Side-chain edits in an antibody Fv modelled against a UmuC domain-containing protein

A methionine on a helix of the target, near valine and leucine side chains, marks a greasy patch at the binding site. The target is a UmuC domain-containing protein from Gammaproteobacteria, possibly a single domain of it. All structures and effects described here come from computation, and none was measured.

Target: MNAFFCSIEQMDHPEWQGKPVGVTNGATGTCIITCSYEARAWGVCTGMRVNRAREICPGFTQIASRPERYAEVSANIMDALLAITPDLEVFSVDEAFLARIIHKKGRTSFNQLI

Starting Fv: VH: EVQLVQSGRGLVRPGGSLRLSCAASGFTFSKYAMSWVRQGPGMGLEWVSTISDNSYFIYYVDSVKGRFTISRDNSKDTLFLHMTSLRAEDTAVYYCAKLDEFFFFGYYIDSWGQGTLVTVSS VL: DIVMTQSPSTLSASVGDRVTITCRASQSIHSYLAWYQQKPGKAPKLLMYKASNLHTGVPSRFSGSGSGTEFTLTISSLQTDDFATYYCQKMLGYPLTFGPGTKVEIK

Folding the sequences together gives this model.
Amino acid sequence: MNAFFCSIEQMDHPEWQGKPVGVTNGATGTCIITCSYEARAWGVCTGMRVNRAREICPGFTQIASRPERYAEVSANIMDALLAITPDLEVFSVDEAFLARIIHKKGRTSFNQLI
Amino acid sequence: EVQLVQSGRGLVRPGGSLRLSCAASGFTFSKYAMSWVRQGPGMGLEWVSTISDNSYFIYYVDSVKGRFTISRDNSKDTLFLHMTSLRAEDTAVYYCAKLDEFFFFGYYIDSWGQGTLVTVSS
Amino acid sequence: DIVMTQSPSTLSASVGDRVTITCRASQSIHSYLAWYQQKPGKAPKLLMYKASNLHTGVPSRFSGSGSGTEFTLTISSLQTDDFATYYCQKMLGYPLTFGPGTKVEIK
């Protein structure tokens, strides 16, 4: 699970774009399940405690996961890709590819994918 | 060939506890999310819980939150459901289910266990 | 939460008939729908995923279509082996919500 969840959160919350964020399981979770590319540059990683991430990463923000939102964004991206090339089934579209699309496109580009 | 072999039937009083198990073979268990799905007498199918391949993501239907605990032991290729505070409405056949994924977040069940009848009655 | 419904709840048909079962979602689920067949006393079996993709080993008389909120499962020529209850399932995220089922009875 690369930075997919975090890229969606940064797309939905422009104030977090370019900033170190980490997603936890619920608002009270203490274990980081994924983190943004910016946070990874400071050494934040999956499995790290939020308190440790705050120690090593200035401005680290904890975000509660939103799995229903992540599923909807994924479905919209798949629909958009199939509209561009109906024969897309052969290529492996992985999480890193989706995260890069979302990270580069932002909120405005997301609306264009629909 | 994928096989999901479940523990035998359980009979328990209301408020009681029971632990179901499901032994997997014929696939790399640690690469797949697993679910429990139940079916009450004469009823349709109801998803109960899912656990991710590494146990980082765990989901429950609202009616069982706080009472049921899904877990897995990847070294023994075994899925578990620990049920506590059982109620009459928990009476059902419980199916062990192997999830597969289409794209991201597109979940479906490609293999089912034989089912374990759980009866909760006084 | 997304609610799944099916129609009809029960249907009677003869061998050779074309049978169509409908599944509806309360909100768009795109093409993320699976179909299962269950015979009495047995575990369900996967028929189709992603609305129209036939699972390995399923006879070609089964087909699926639809997207958004309305989906159909069609059996082009009903066989005696097709007497069963059919469930749709929302594939898109959690929960894995099932429809209430459609029972197909052979006359």

Binder residues are labelled HC (heavy chain) or LC (light chain) and numbered sequentially along each chain; unlabelled residues belong to the target. Each variant is compared with the parent, the best design so far. Initially, HC Phe103, HC Phe104 and HC Phe105 in CDR-H3 meet a largely hydrophobic surface, CDR-H2 reaches Phe5, Ile33 and Pro67, and the LC lies along the helix bearing Ala71, Ala75 and Asp79.

Glutamine in place of HC Phe103, leucine in place of HC Phe105 and lysine in place of LC Tyr94 are together predicted to be strongly damaging. The parent's HC Phe103 rests against Ser74, Met78, Val93 and Leu98, and HC Phe105 against Phe5, Tyr70 and Ala71. The variant cannot be placed reliably, perhaps because both rings are lost.

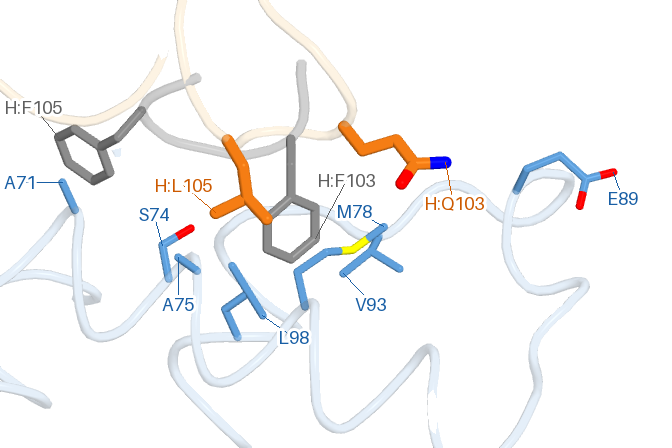
Glutamine at HC 103 and leucine at HC 105, overlaid on the parent's pose near Ala71, Ser74 and Met78, with old side chains gray, new ones orange and target residues blue. Dashes in these pictures mark polar contacts in a single prediction; the text goes by what most predictions agree on, which may be fewer bonds.

With leucine in place of both HC Phe102 and HC Phe104, and proline in place of LC Gly93, the design ranks far lower. Of these, only HC Phe104 is closely engaged, contacting Asp94, Glu95 and Leu98 and making a backbone hydrogen bond to Ser74. No dependable pose emerges to show which edit matters.

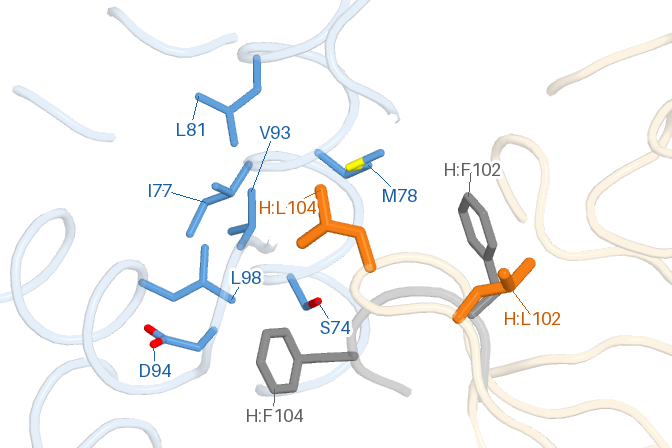
Leucines at HC 102 and HC 104, overlaid on the parent's pose near Ser74, Met78 and Leu98.

Phenylalanine in place of LC Tyr32, with methionine in place of LC Gly93, is predicted to be damaging. The tyrosine lies against Ala75, while the glycine only grazes Ala71. The new pose is uncertain, and the contacts do not explain the loss.

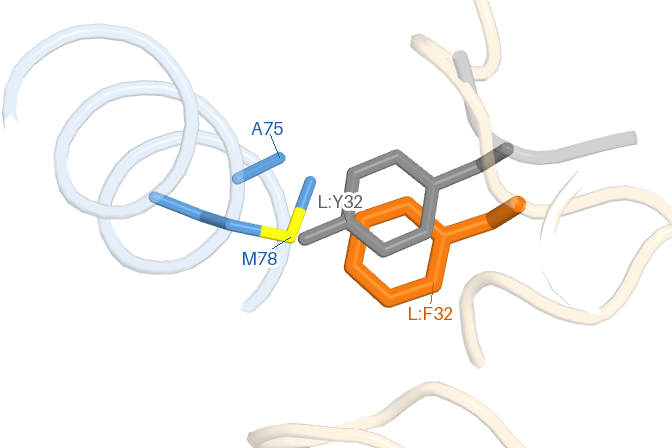
Phenylalanine at LC 32 beside Ala75 and Met78.

Arginine in place of HC Tyr59 and threonine in place of LC Tyr32 give a much lower rank. The tyrosines cover Pro67 and Ala75, respectively. Neither replacement offers a broad ring to these nonpolar residues, which may be why the pose becomes unreliable.

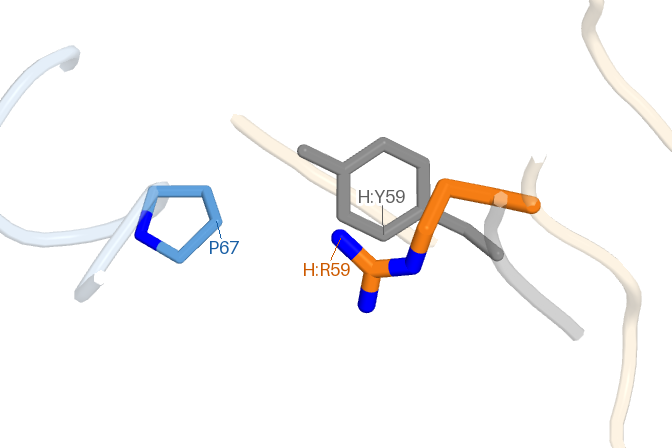
Arginine at HC 59 beside Pro67.

Glutamine in place of HC Tyr59, paired with methionine in place of HC Phe103, is predicted to be very damaging. Methionine keeps hydrophobic character but lacks the rigid face that meets Met78 and Val93, and glutamine removes the ring on Pro67. Either could explain the unsettled pose.

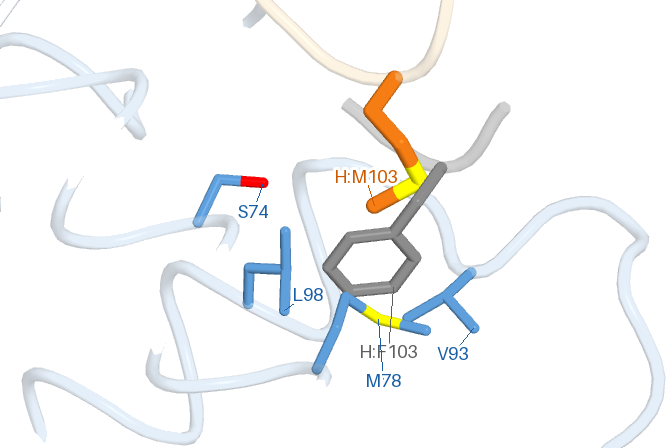
Methionine at HC 103 among Ser74, Met78, Val93 and Leu98.

A variant with leucine in place of HC Phe104 and serine in place of LC Gly93 ranks far lower, without a trustworthy pose. The shorter leucine may fit poorly by Glu95 and Leu98, or the CDR-L3 loop may depend on glycine's flexibility.

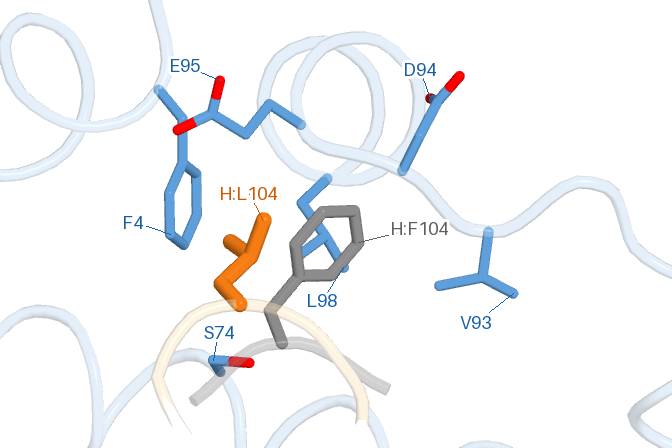
Leucine at HC 104 near Ser74, Glu95 and Leu98.

Combining histidine in place of HC Phe104, phenylalanine in place of LC Tyr32 and arginine in place of LC Tyr94 is predicted to be strongly damaging. LC Tyr94 just reaches Glu68, so arginine might offer charge pairing, but no firm pose supports this. Histidine also brings a more polar ring toward Leu98.

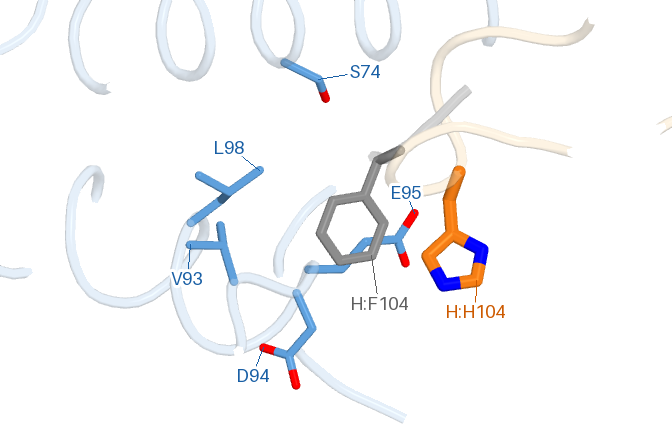
Histidine at HC 104 near Asp94, Glu95 and Leu98.

Proline in place of HC Phe57, glutamate in place of HC Tyr59 and tryptophan in place of HC Phe105 lower the rank sharply. CDR-H2 gives up the rings that meet Phe5, Ile33 and Pro67, and tryptophan may crowd Tyr70 and Ala71. The binding geometry is unresolved.

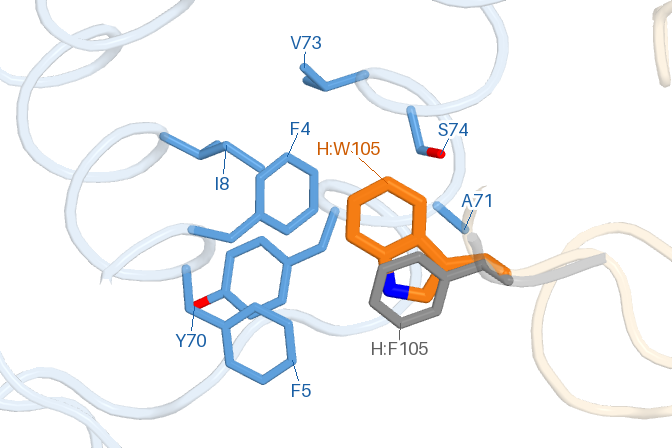
Tryptophan at HC 105, overlaid on the parent's pose near Phe5, Tyr70 and Ala71.

Asparagine in place of both HC Phe103 and HC Phe104 is predicted to be severely damaging. Small polar amides probably cannot cover Met78, Val93 and Leu98 as the rings do, and the variant finds no convincing pose.

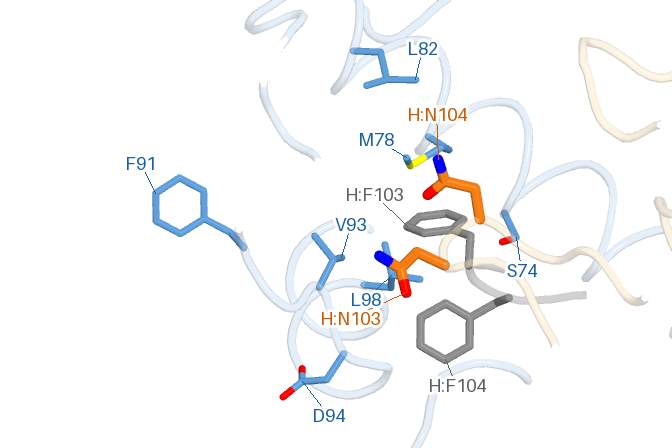
Asparagines at HC 103 and HC 104, overlaid on the parent's pose near Met78, Val93 and Leu98.

Lysine in place of HC Phe104, with leucine in place of HC Gly106, is predicted to be advantageous, and this variant becomes the parent. Lysine loses the ring's contacts with Asp94, Glu95 and Leu98 but keeps the backbone hydrogen bond to Ser74. Leucine adds contact with Ser74 where glycine made no steady contact. Elsewhere, HC Tyr56 gains Cys31 and Gly47, and HC Tyr59 hydrogen-bonds to Ser65, while LC His30 and LC Leu92 lose packing against Asp79 and Ala75, respectively. The added bulk and CDR-H2 contacts may account for the gain, although the two edits are not separated.

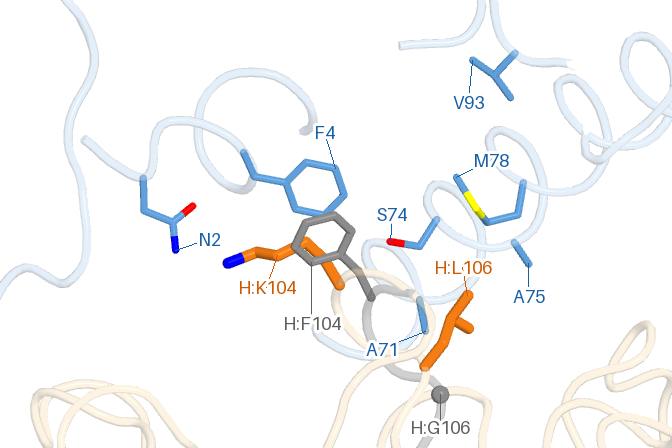
Lysine at HC 104 and leucine at HC 106 near Phe4, Ser74 and Ala75.

Leucine in place of HC Tyr59, tyrosine in place of HC Phe103 and lysine in place of HC Phe105 yield a design that ranks far lower. Its pose is indeterminate. Leucine cannot keep the hydrogen bond to Ser65, and the other edits bring a hydroxyl toward Ile77 and Met78 and a charge toward Phe5 and Tyr70, where burial would probably be costly.

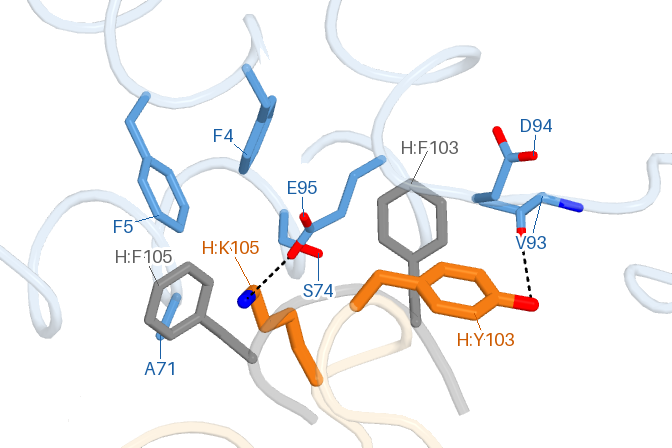
Tyrosine at HC 103 and lysine at HC 105 near Phe5, Ala71, Ser74 and Val93.

Threonine in place of HC Ile58, phenylalanine in place of HC Lys104 and proline in place of HC Leu106 are predicted to be highly damaging. In the parent, HC Ile58 and HC Lys104 make backbone hydrogen bonds to Asn25 and Ser74. Proline may distort CDR-H3 where leucine meets Ser74, but the pose is too uncertain to tell.

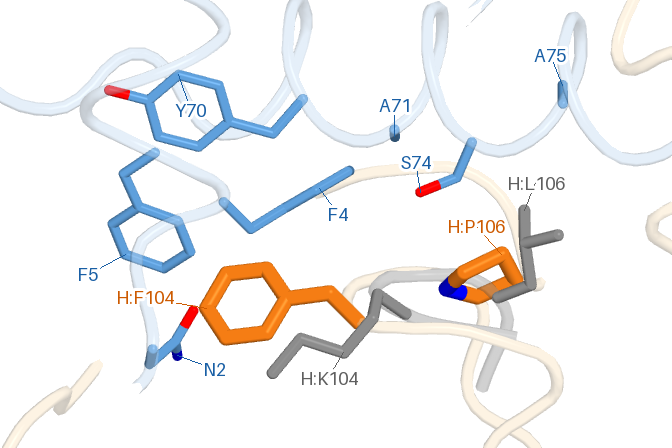
Phenylalanine at HC 104 and proline at HC 106, overlaid on the parent's pose near Phe4, Ala71 and Ser74.

Phenylalanine in place of both HC Lys104 and LC Tyr32 ranks lower. The HC ring keeps the backbone bond to Ser74 and adds contact with Phe4, the LC ring stays on Ala75, and LC His30 gains packing against Asn76 and Asp79. These contacts do not explain the decline. The result is consistent with a preference for lysine at HC 104, without isolating it.

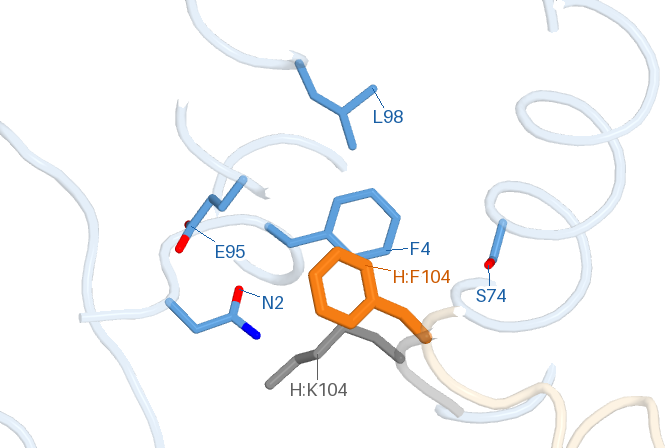
Phenylalanine at HC 104 near Phe4, Ser74 and Glu95.

Phenylalanine in place of HC Leu106, isoleucine in place of LC Leu92 and serine in place of LC Gly93 are predicted to be strongly damaging. The two leucines sit against Ser74 and Ala71 on one helix, where a larger or differently branched side chain may fit badly. No reliable pose is obtained.

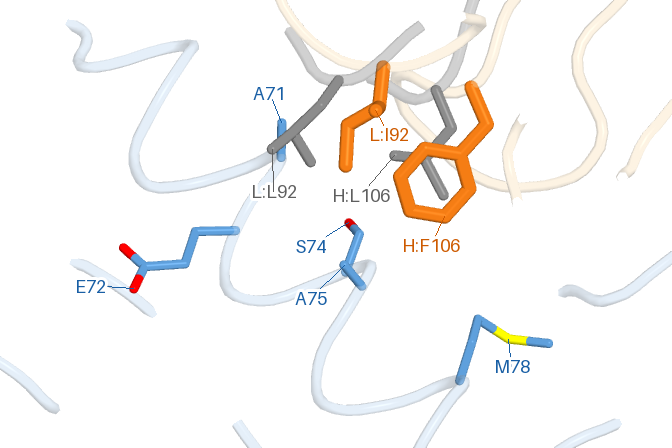
Phenylalanine at HC 106 and isoleucine at LC 92 near Ala71, Ser74 and Ala75.

With phenylalanine in place of LC Tyr32, methionine in place of LC Gly93 and glycine in place of LC Tyr94, the design ranks far higher and becomes the parent. LC Phe32 now reaches Met78 as well as Ala75, a suitable setting for a ring without a hydroxyl. LC Met93 only brushes Pro67, Glu68 and Ala71, and LC Gly94 remains marginal to Glu68. HC Lys104 gains contact with the oppositely charged Glu95, LC His30 gains Asn76, and HC Phe57 shifts from Phe5 to Pro67, while HC Tyr59 loses its bond to Ser65. The same LC 32 and LC 93 edits ranked lower on the starting design, so their value seems to depend on the glycine, the remodelled CDR-H3, or both.

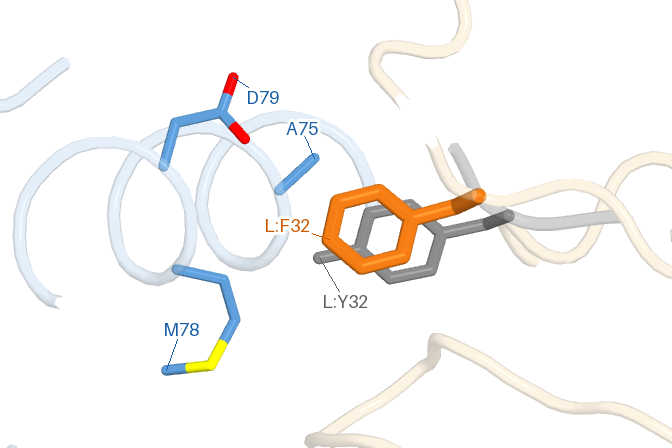
Phenylalanine at LC 32 near Ala75, Met78 and Asp79.

Serine in place of HC Glu101 and phenylalanine in place of HC Tyr107 are predicted to be tolerated, with essentially unchanged rank, and the parent is retained. Neither original residue holds a steady target contact, which probably explains the indifference. Serine merely skims Ser92, and HC Lys104 loses its contact with Glu95.

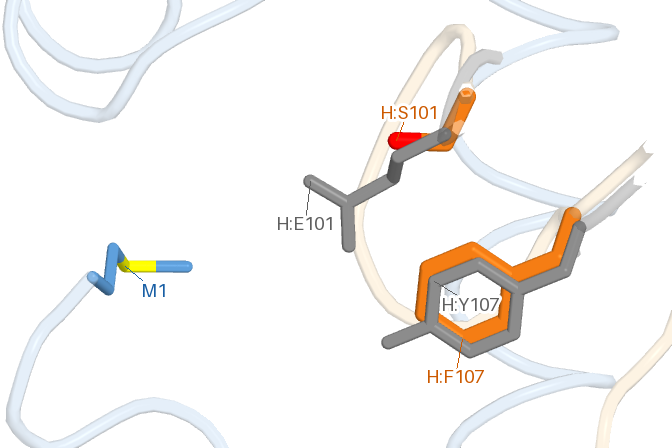
Serine at HC 101 and phenylalanine at HC 107, shown with Met1.

Methionine in place of HC Glu101, valine in place of HC Phe102 and arginine in place of HC Phe103 rank far lower. The binder adopts a different pose. Methionine makes no steady contact, and valine loses the ring's hold on Met78 and Val90. Arginine leaves the patch around Ile77, Met78, Val93 and Leu98, lying against Glu89 and hydrogen-bonding to the backbone of Glu89 and Phe91. These polar contacts apparently do not repay the lost hydrophobic burial.

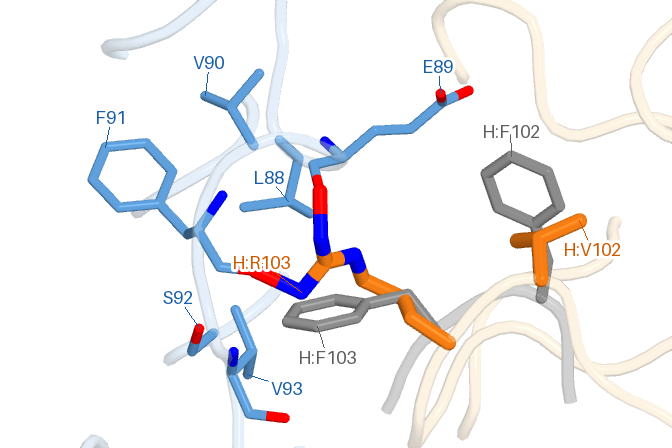
Valine at HC 102 and arginine at HC 103 near Glu89, Val90 and Phe91, with the parent overlaid on the new pose.

The best design carries HC Lys104, HC Leu106, LC Phe32, LC Met93 and LC Gly94. It ranks far above the start, and its predicted interface is moderately confident.

Final Fv: VH: EVQLVQSGRGLVRPGGSLRLSCAASGFTFSKYAMSWVRQGPGMGLEWVSTISDNSYFIYYVDSVKGRFTISRDNSKDTLFLHMTSLRAEDTAVYYCAKLDEFFKFLYYIDSWGQGTLVTVSS VL: DIVMTQSPSTLSASVGDRVTITCRASQSIHSFLAWYQQKPGKAPKLLMYKASNLHTGVPSRFSGSGSGTEFTLTISSLQTDDFATYYCQKMLMGPLTFGPGTKVEIK

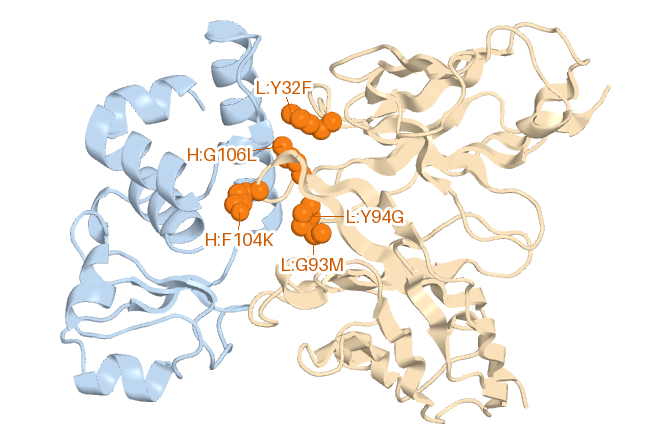
The final complex, with the target pale blue, the binder pale orange and side chains that differ from the start as orange spheres.

Because edits came in groups, individual preferences are inferences. The predictions favor phenylalanines at HC 102 and HC 103 over the Met78 patch and at HC 105 against Phe5, Pro67, Tyr70 and Ala71. They favor lysine at HC 104, near Glu95 with its backbone bonded to Ser74, together with leucine at HC 106 against Ser74 and Ala75. The best model keeps aromatic rings at HC 56, HC 57 and HC 59, with CDR-H2 backbone bonds to Asn25. Along the helix it uses LC His30 to hydrogen-bond with Glu72 and Asp79, LC Leu92 on Ala71, and LC Phe32 on Ala75 and Met78, accompanied by LC Met93 and LC Gly94. HC 101 and HC 107 appear permissive, and the like-charge pairing of LC Asp1 with Glu68 remains untested. The predictions argue against polar or charged side chains on the hydrophobic patches, and against any of the tried replacements for HC Tyr59, HC Phe103, HC Phe105 or HC Leu106.